Editing a minibinder against 2'-deoxynucleoside 5'-phosphate N-hydrolase 1

We start with a 75-residue minibinder that lays two helices and a short tail against its target, 2'-deoxynucleoside 5'-phosphate N-hydrolase 1.

The starting design: SSKEESIALKRRLMDALEQMLENLAARRREAAADYAAGKISEEEYEAKMEELDAKEEVANSFYNHLLSELFEDLQ

The target: MIKSDNNKPKIMVCGSIGYGDINIIIQMQQFLRENGFNIIDQLSENNNYSKVEDFREEFELSHKIASHDLSIIEKSDIIVVVYTSPSSGIGIEMYKAHEMNKLVILFAISNIKSPWLIYLSDVIVSSKENLLSELKLRI

This is the structural model for those sequences.
């Protein structure tokens, strides 16, 4: 059923960006917003975790990060994953999205080096044009 | 095409930068272990970390530049 107001599907953009910074996720969010899509802003808090080498002493931070990301996945209809390299965190998020029957779209910037990414993705795209086409089919 | 060749080159450069960044991370862990074991002084540790921070900043900057270019290229 198509609704005429703010009932557009809610899209979360998350990333497995390797050594890249958060800016590529922000750029994807901005690109999708400019194309009229409803983006949940998971980055509303300033979360720079890039310098943490070992989370064993970071219980509160670890719980905050995981709980926040899981709660946004629950609120979302579509998960767009910006991918450059594998990580255990993105695999877990994709598994939870898959388990919750969310639509998982993998935007592969780099070569896909893990079979889990194939298994957990409903759609895999490698261009912004194809990403838009896939999203338009599901709105 | 020339665009496809450019994309492939950028992906190879990003792979090389990832390998460099992994090496720098390993050197960072080694320095931390050496310091904890008393093999290097606090001053030596801080100097090593400052050097590694500088190298990581340059490598990350180039990696992120390539990433941004690829995002534009993947129209």

The binder's first helix reaches the target's loops at Tyr19, Glu53, Ile109 and Lys113. Its second helix and tail run from target Tyr19 across Ile24, Met28 and Phe107 to Lys128 and Glu129. Every structure and outcome here is computed, so treat the effects on binding as plausible estimates that nobody has measured.

We first evaluate isoleucine in place of Leu70 with asparagine in place of Gln75, and the candidate is predicted to bind far more loosely than the start. Leu70 rests against target Ile109, and Gln75 makes a backbone hydrogen bond to target Glu129. The edited binder cannot be placed reliably, and we cannot separate the two edits.

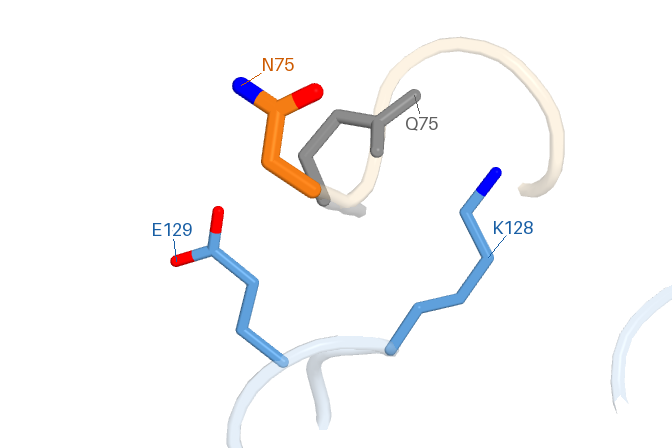
Asparagine in place of Gln75 near target Lys128 and Glu129, with the old side chain gray, the new one orange and target residues blue. In every panel, a dashed line is a polar contact in that particular model; the text counts only contacts that most of the models share.

For threonine in place of Arg11 with aspartate in place of Glu72, the model reports badly impaired binding. Arg11 hydrogen-bonds to the backbone of target Ile109, while Glu72 only grazes target Lys128. No dependable arrangement emerges. Threonine may be too short to do arginine's job, though either edit could be responsible.

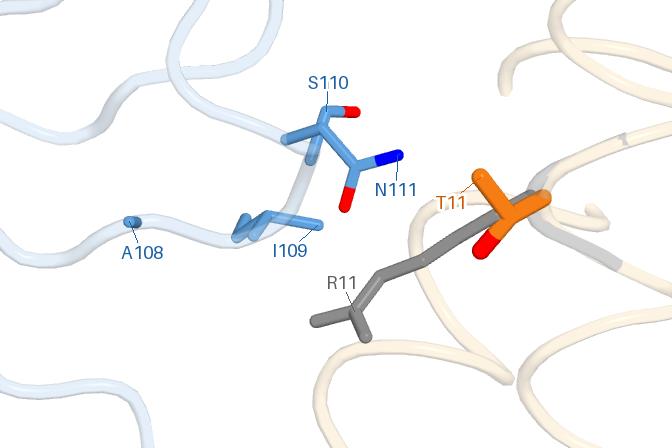
Threonine in place of Arg11, overlaid on the earlier pose, with target Ala108 through Asn111.

Aspartate in place of Ser68 produces far looser predicted binding. The serine just brushes target Gln27, and with aspartate the binder's placement becomes uncertain. A charge may be unwelcome here, but so faint a contact explains little. We still hold the starting design.

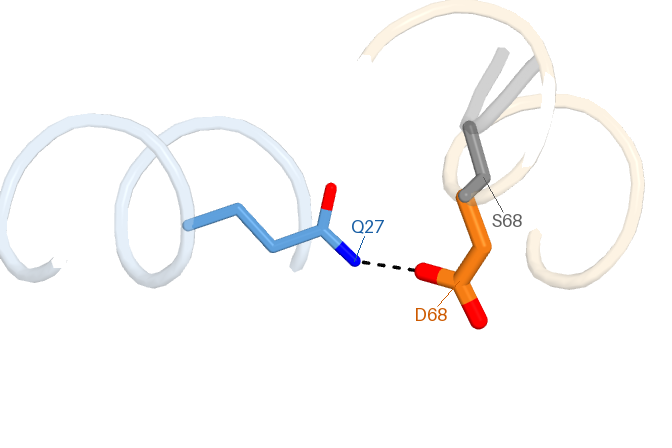
Aspartate in place of Ser68, beside target Gln27.

Against the start, the candidate with arginine in place of Tyr63 wins on predicted affinity. Tyrosine lies against target Tyr19 and Gly20 and hydrogen-bonds to Thr84. Arginine instead forms a salt bridge with target Asp21, and that charge pairing plausibly drives the gain. The binder's Arg11 and Asp15 also pick up target Asn111, although its Glu18, Leu21 and Glu22 let go of target Tyr19. This becomes the best design so far.

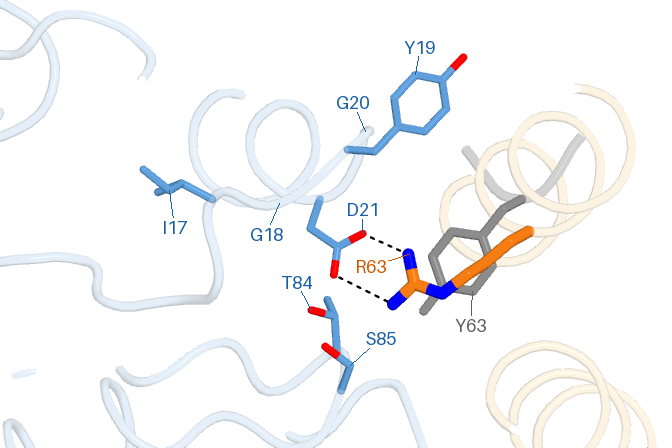
Arginine in place of Tyr63, with target Tyr19, Gly20, Asp21, Thr84 and Ser85.

Next comes isoleucine in place of Asn60 with asparagine in place of Gln75, and computed affinity is higher. Isoleucine offers target Tyr19 a greasier neighbor, and the binder's Leu21 and Arg63 now meet that ring too. Asn75 keeps the backbone bond to target Glu129 but drops one to Lys128. Better packing around the ring is a reasonable explanation, though neither edit is isolated. We carry both forward. Tolerance of Asn75 here also casts suspicion on Ile70 in the first candidate.

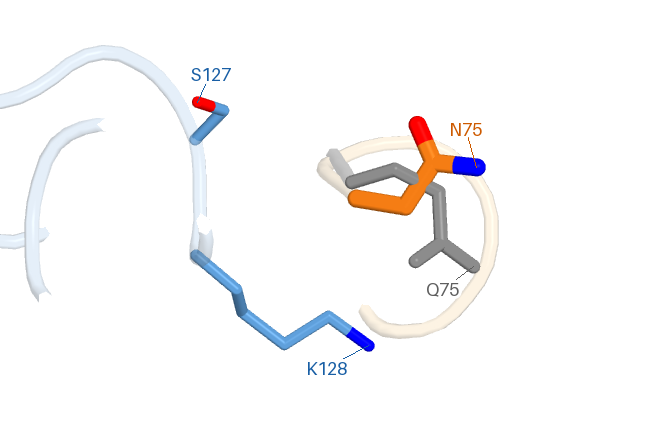
Asparagine in place of Gln75, with target Ser127 and Lys128.

Glutamate in place of Arg63 sharply weakens predicted affinity. Arginine touches target Tyr19, hydrogen-bonds to Ser85 and pairs with Asp21. Glutamate gives all that up and puts a negative charge near the same aspartate, which presumably repels it.

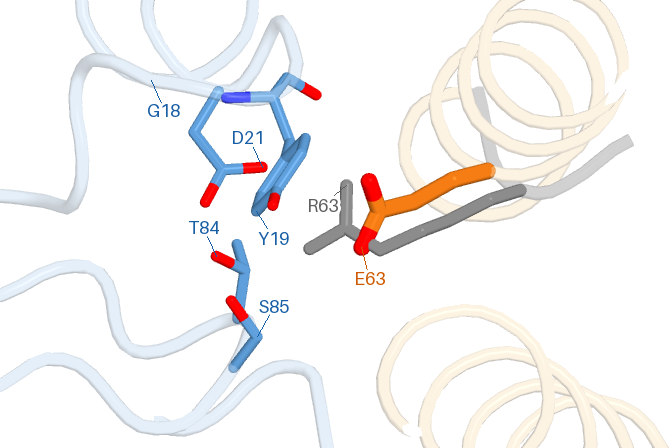
Glutamate in place of Arg63, with target Tyr19, Asp21, Thr84 and Ser85.

Now we evaluate tryptophan in place of Arg11 with methionine in place of Leu21, and the result is expected to be a far looser binder than the best design so far. Arg11 bonds to the backbone of target Ala108 and Ile109 and lies along Ser110 and Asn111, while Leu21 leans on target Tyr19. The model cannot settle on a complex. A rigid ring seems a poor substitute for arginine's flexible hydrogen-bond donors, but methionine may contribute too.

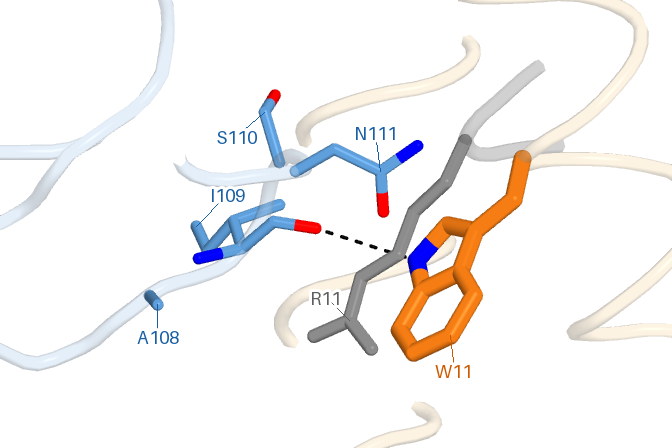
Tryptophan in place of Arg11, with target Ala108 through Asn111.

For serine in place of Asp15, the model returns impaired binding. Aspartate hydrogen-bonds to target Asn111 and forms a salt bridge with Lys113. Serine keeps only a hydrogen bond to the lysine, which suggests that a small neutral group cannot fully replace the acid.

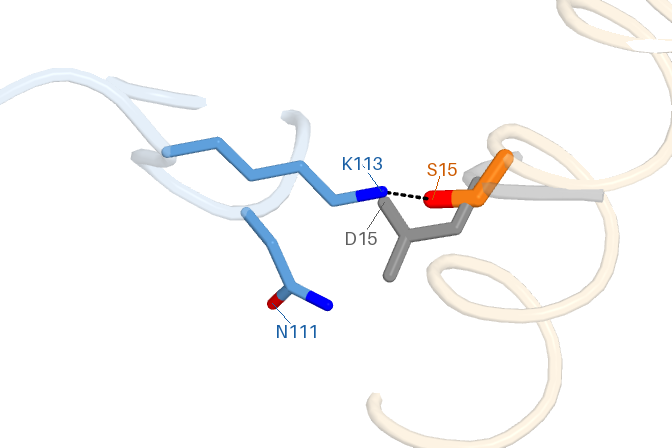
Serine in place of Asp15, with target Asn111 and Lys113.

Alanine in place of Arg63 produces much looser predicted binding. Alanine still touches target Tyr19, but the salt bridge to Asp21 and the hydrogen bond to Ser85 disappear. Since alanine brings no repelling charge, we can infer that arginine's own interactions are valuable.

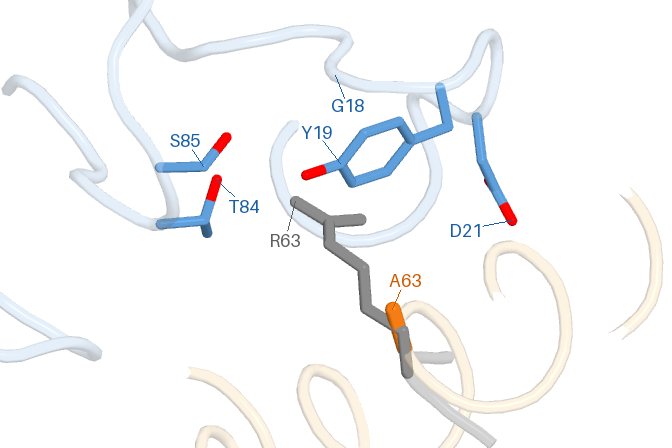
Alanine in place of Arg63, with target Tyr19, Asp21, Thr84 and Ser85.

Against the best design so far, tyrosine in place of Phe71 loses heavily on computed affinity. Phenylalanine nestles among target Ile24, Gln27, Met28, Phe107, Ile109 and Lys128. Tyrosine adds just a hydroxyl, yet the binder no longer docks convincingly. This largely hydrophobic pocket probably lacks the room or a polar partner for it.

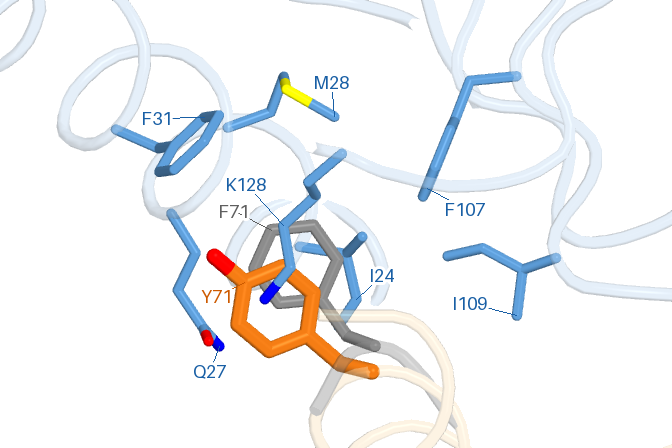
Tyrosine in place of Phe71, overlaid on the earlier pose, with target Ile24, Met28, Phe107 and their neighbors.

With valine in place of Leu21 and tryptophan in place of Glu72, predicted affinity is far lower. Leu21 contacts target Tyr19, and Glu72 skims target Lys128. We get no trustworthy structure, so the shorter side chain, the bulkier one or both could be at fault.

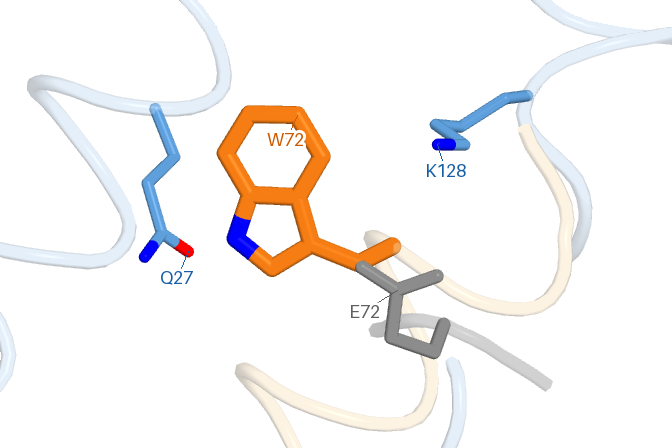
Tryptophan in place of Glu72, with target Gln27 and Lys128.

Valine in place of Ile60 leaves predicted affinity about as it is. Both branched, nonpolar side chains sit against target Tyr19, so the extra carbon appears to matter little here. We keep isoleucine.

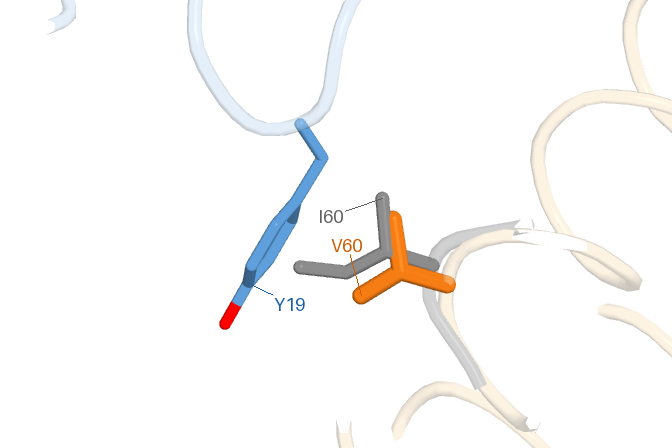
Valine in place of Ile60, beside target Tyr19.

We now evaluate tyrosine in place of Glu18, and the candidate is modelled as a tighter binder than the best design so far. Glutamate hardly reaches target Ser85, whereas tyrosine settles against Tyr19, Ser85 and Pro86. Aromatic rings pack well with proline and with each other, which likely helps. The binder's Glu22 gains a hydrogen bond to target Tyr19, and Arg63 leaves that ring and bonds to the backbone of target Thr84. Tyr18 is carried forward.

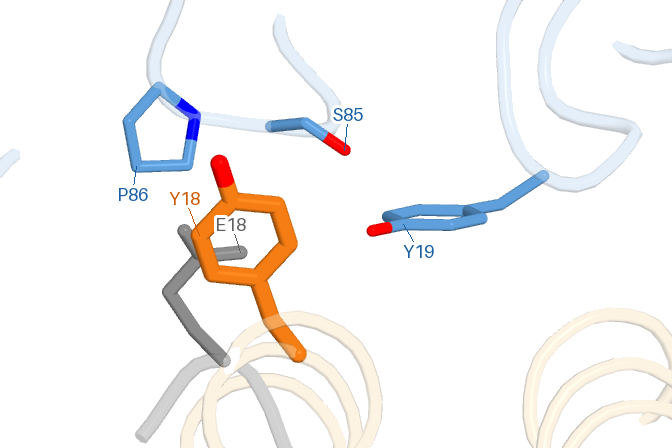
Tyrosine in place of Glu18, with target Tyr19, Ser85 and Pro86.

For glutamate in place of Asp15 with aspartate in place of Ser68, the model gives severely impaired binding. Asp15 engages target Asn111 and Lys113, Ser68 grazes target Ile24, and the candidate finds no secure position. Asp68 alone had a similar effect earlier, so we learn little about Glu15.

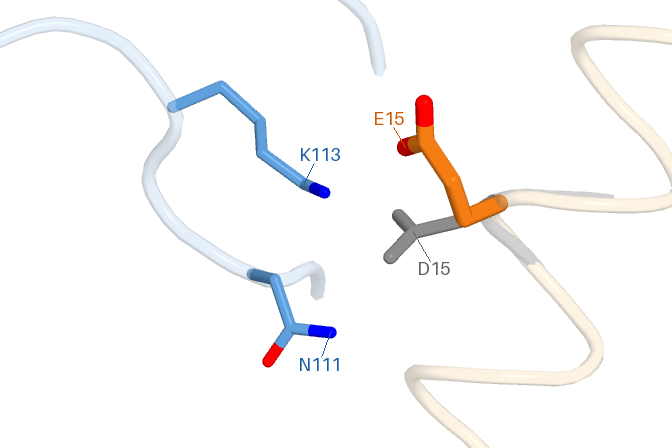
Glutamate in place of Asp15, overlaid on the earlier pose, with target Asn111 and Lys113.

Glutamine in place of Asn64 produces roughly equivalent predicted binding. Asparagine lightly touches target Tyr19, Gly20 and Asp21, and the longer glutamine rests on Gly20. Either amide seems acceptable, and Asn64 stays.

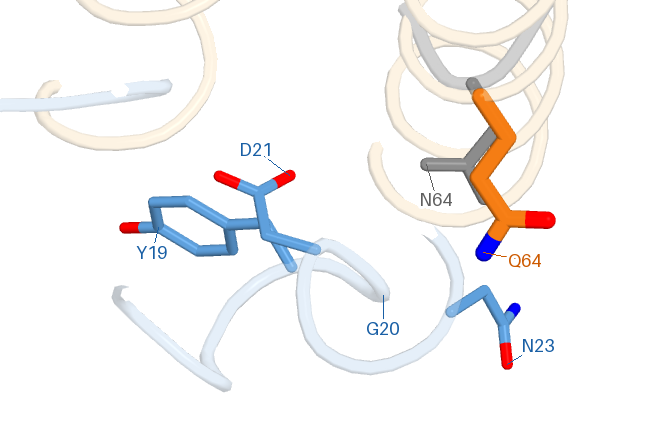
Glutamine in place of Asn64, with target Tyr19, Gly20, Asp21 and Asn23.

Against the best design so far, valine in place of both Leu21 and Ile60 loses on predicted affinity. Each valine still meets target Tyr19, but the binder's Tyr18 and Glu22 lose it, and Arg63 loses its bond to target Thr84. Val60 alone was neutral before Tyr18 arrived, so Val21, or the combined trimming, probably disturbs the fit around the ring.

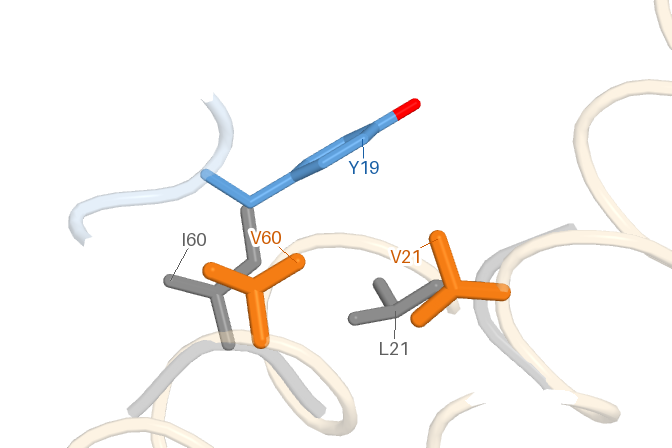
Valine in place of Leu21 and Ile60, beside target Tyr19.

With glutamine in place of Lys55 and aspartate in place of Glu72, computed affinity is similar. Neither residue at binder position 55 has a lasting contact, and both acids merely brush target Lys128. We keep neither edit, but tolerance of Asp72 points toward Thr11 as the earlier problem.

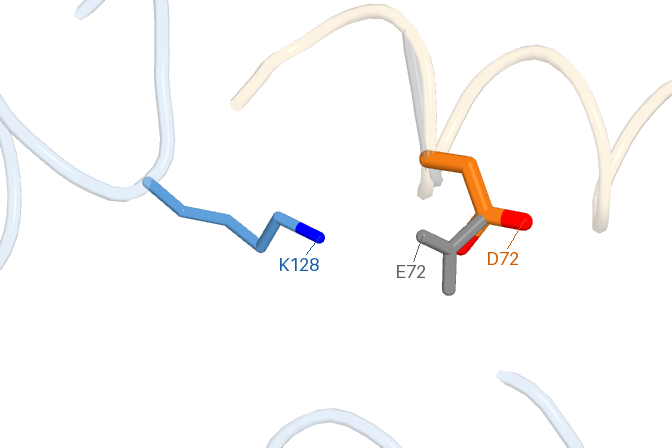
Aspartate in place of Glu72, beside target Lys128.

The best design overall carries Tyr18, Ile60, Arg63 and Asn75, and is predicted to bind far better than the start.

Its sequence: SSKEESIALKRRLMDALYQMLENLAARRREAAADYAAGKISEEEYEAKMEELDAKEEVAISFRNHLLSELFEDLN

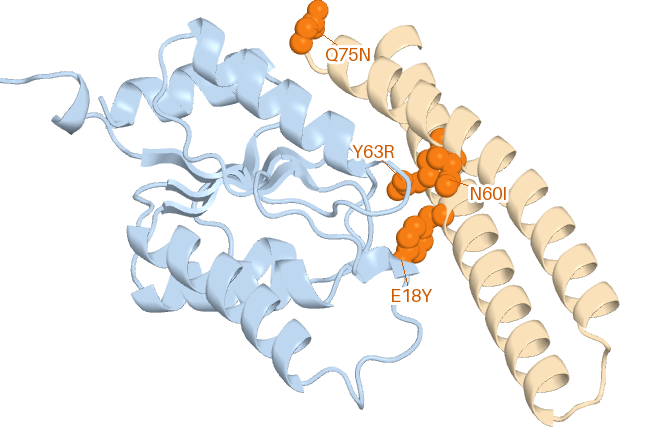
The final complex, with the target pale blue, the binder pale orange and the side chains that differ from the start as orange spheres.

So what does this target want? The predictions favor complementary charges: arginine at binder position 63 for target Asp21, Thr84 and Ser85, and aspartate at 15 for target Asn111 and Lys113. They also support keeping Arg11 along the target's Ala108 to Asn111 stretch, though it was never edited alone.

Around target Tyr19 they favor tyrosine at binder position 18, which also covers target Pro86, leucine at 21, and isoleucine or valine at 60. The target's hydrophobic patch of Ile24, Met28, Phe107 and Ile109 is best served by the binder's Phe71, flanked by Leu67, Leu70 and Leu74, while the tail bonds backbone to backbone with target Lys128 and Glu129.

Conservative edits look tolerable at binder positions 55, 64 and 72. The predictions argue against glutamate or alanine at 63, serine at 15, aspartate at 68, tyrosine at 71, and shortening 21 and 60 together.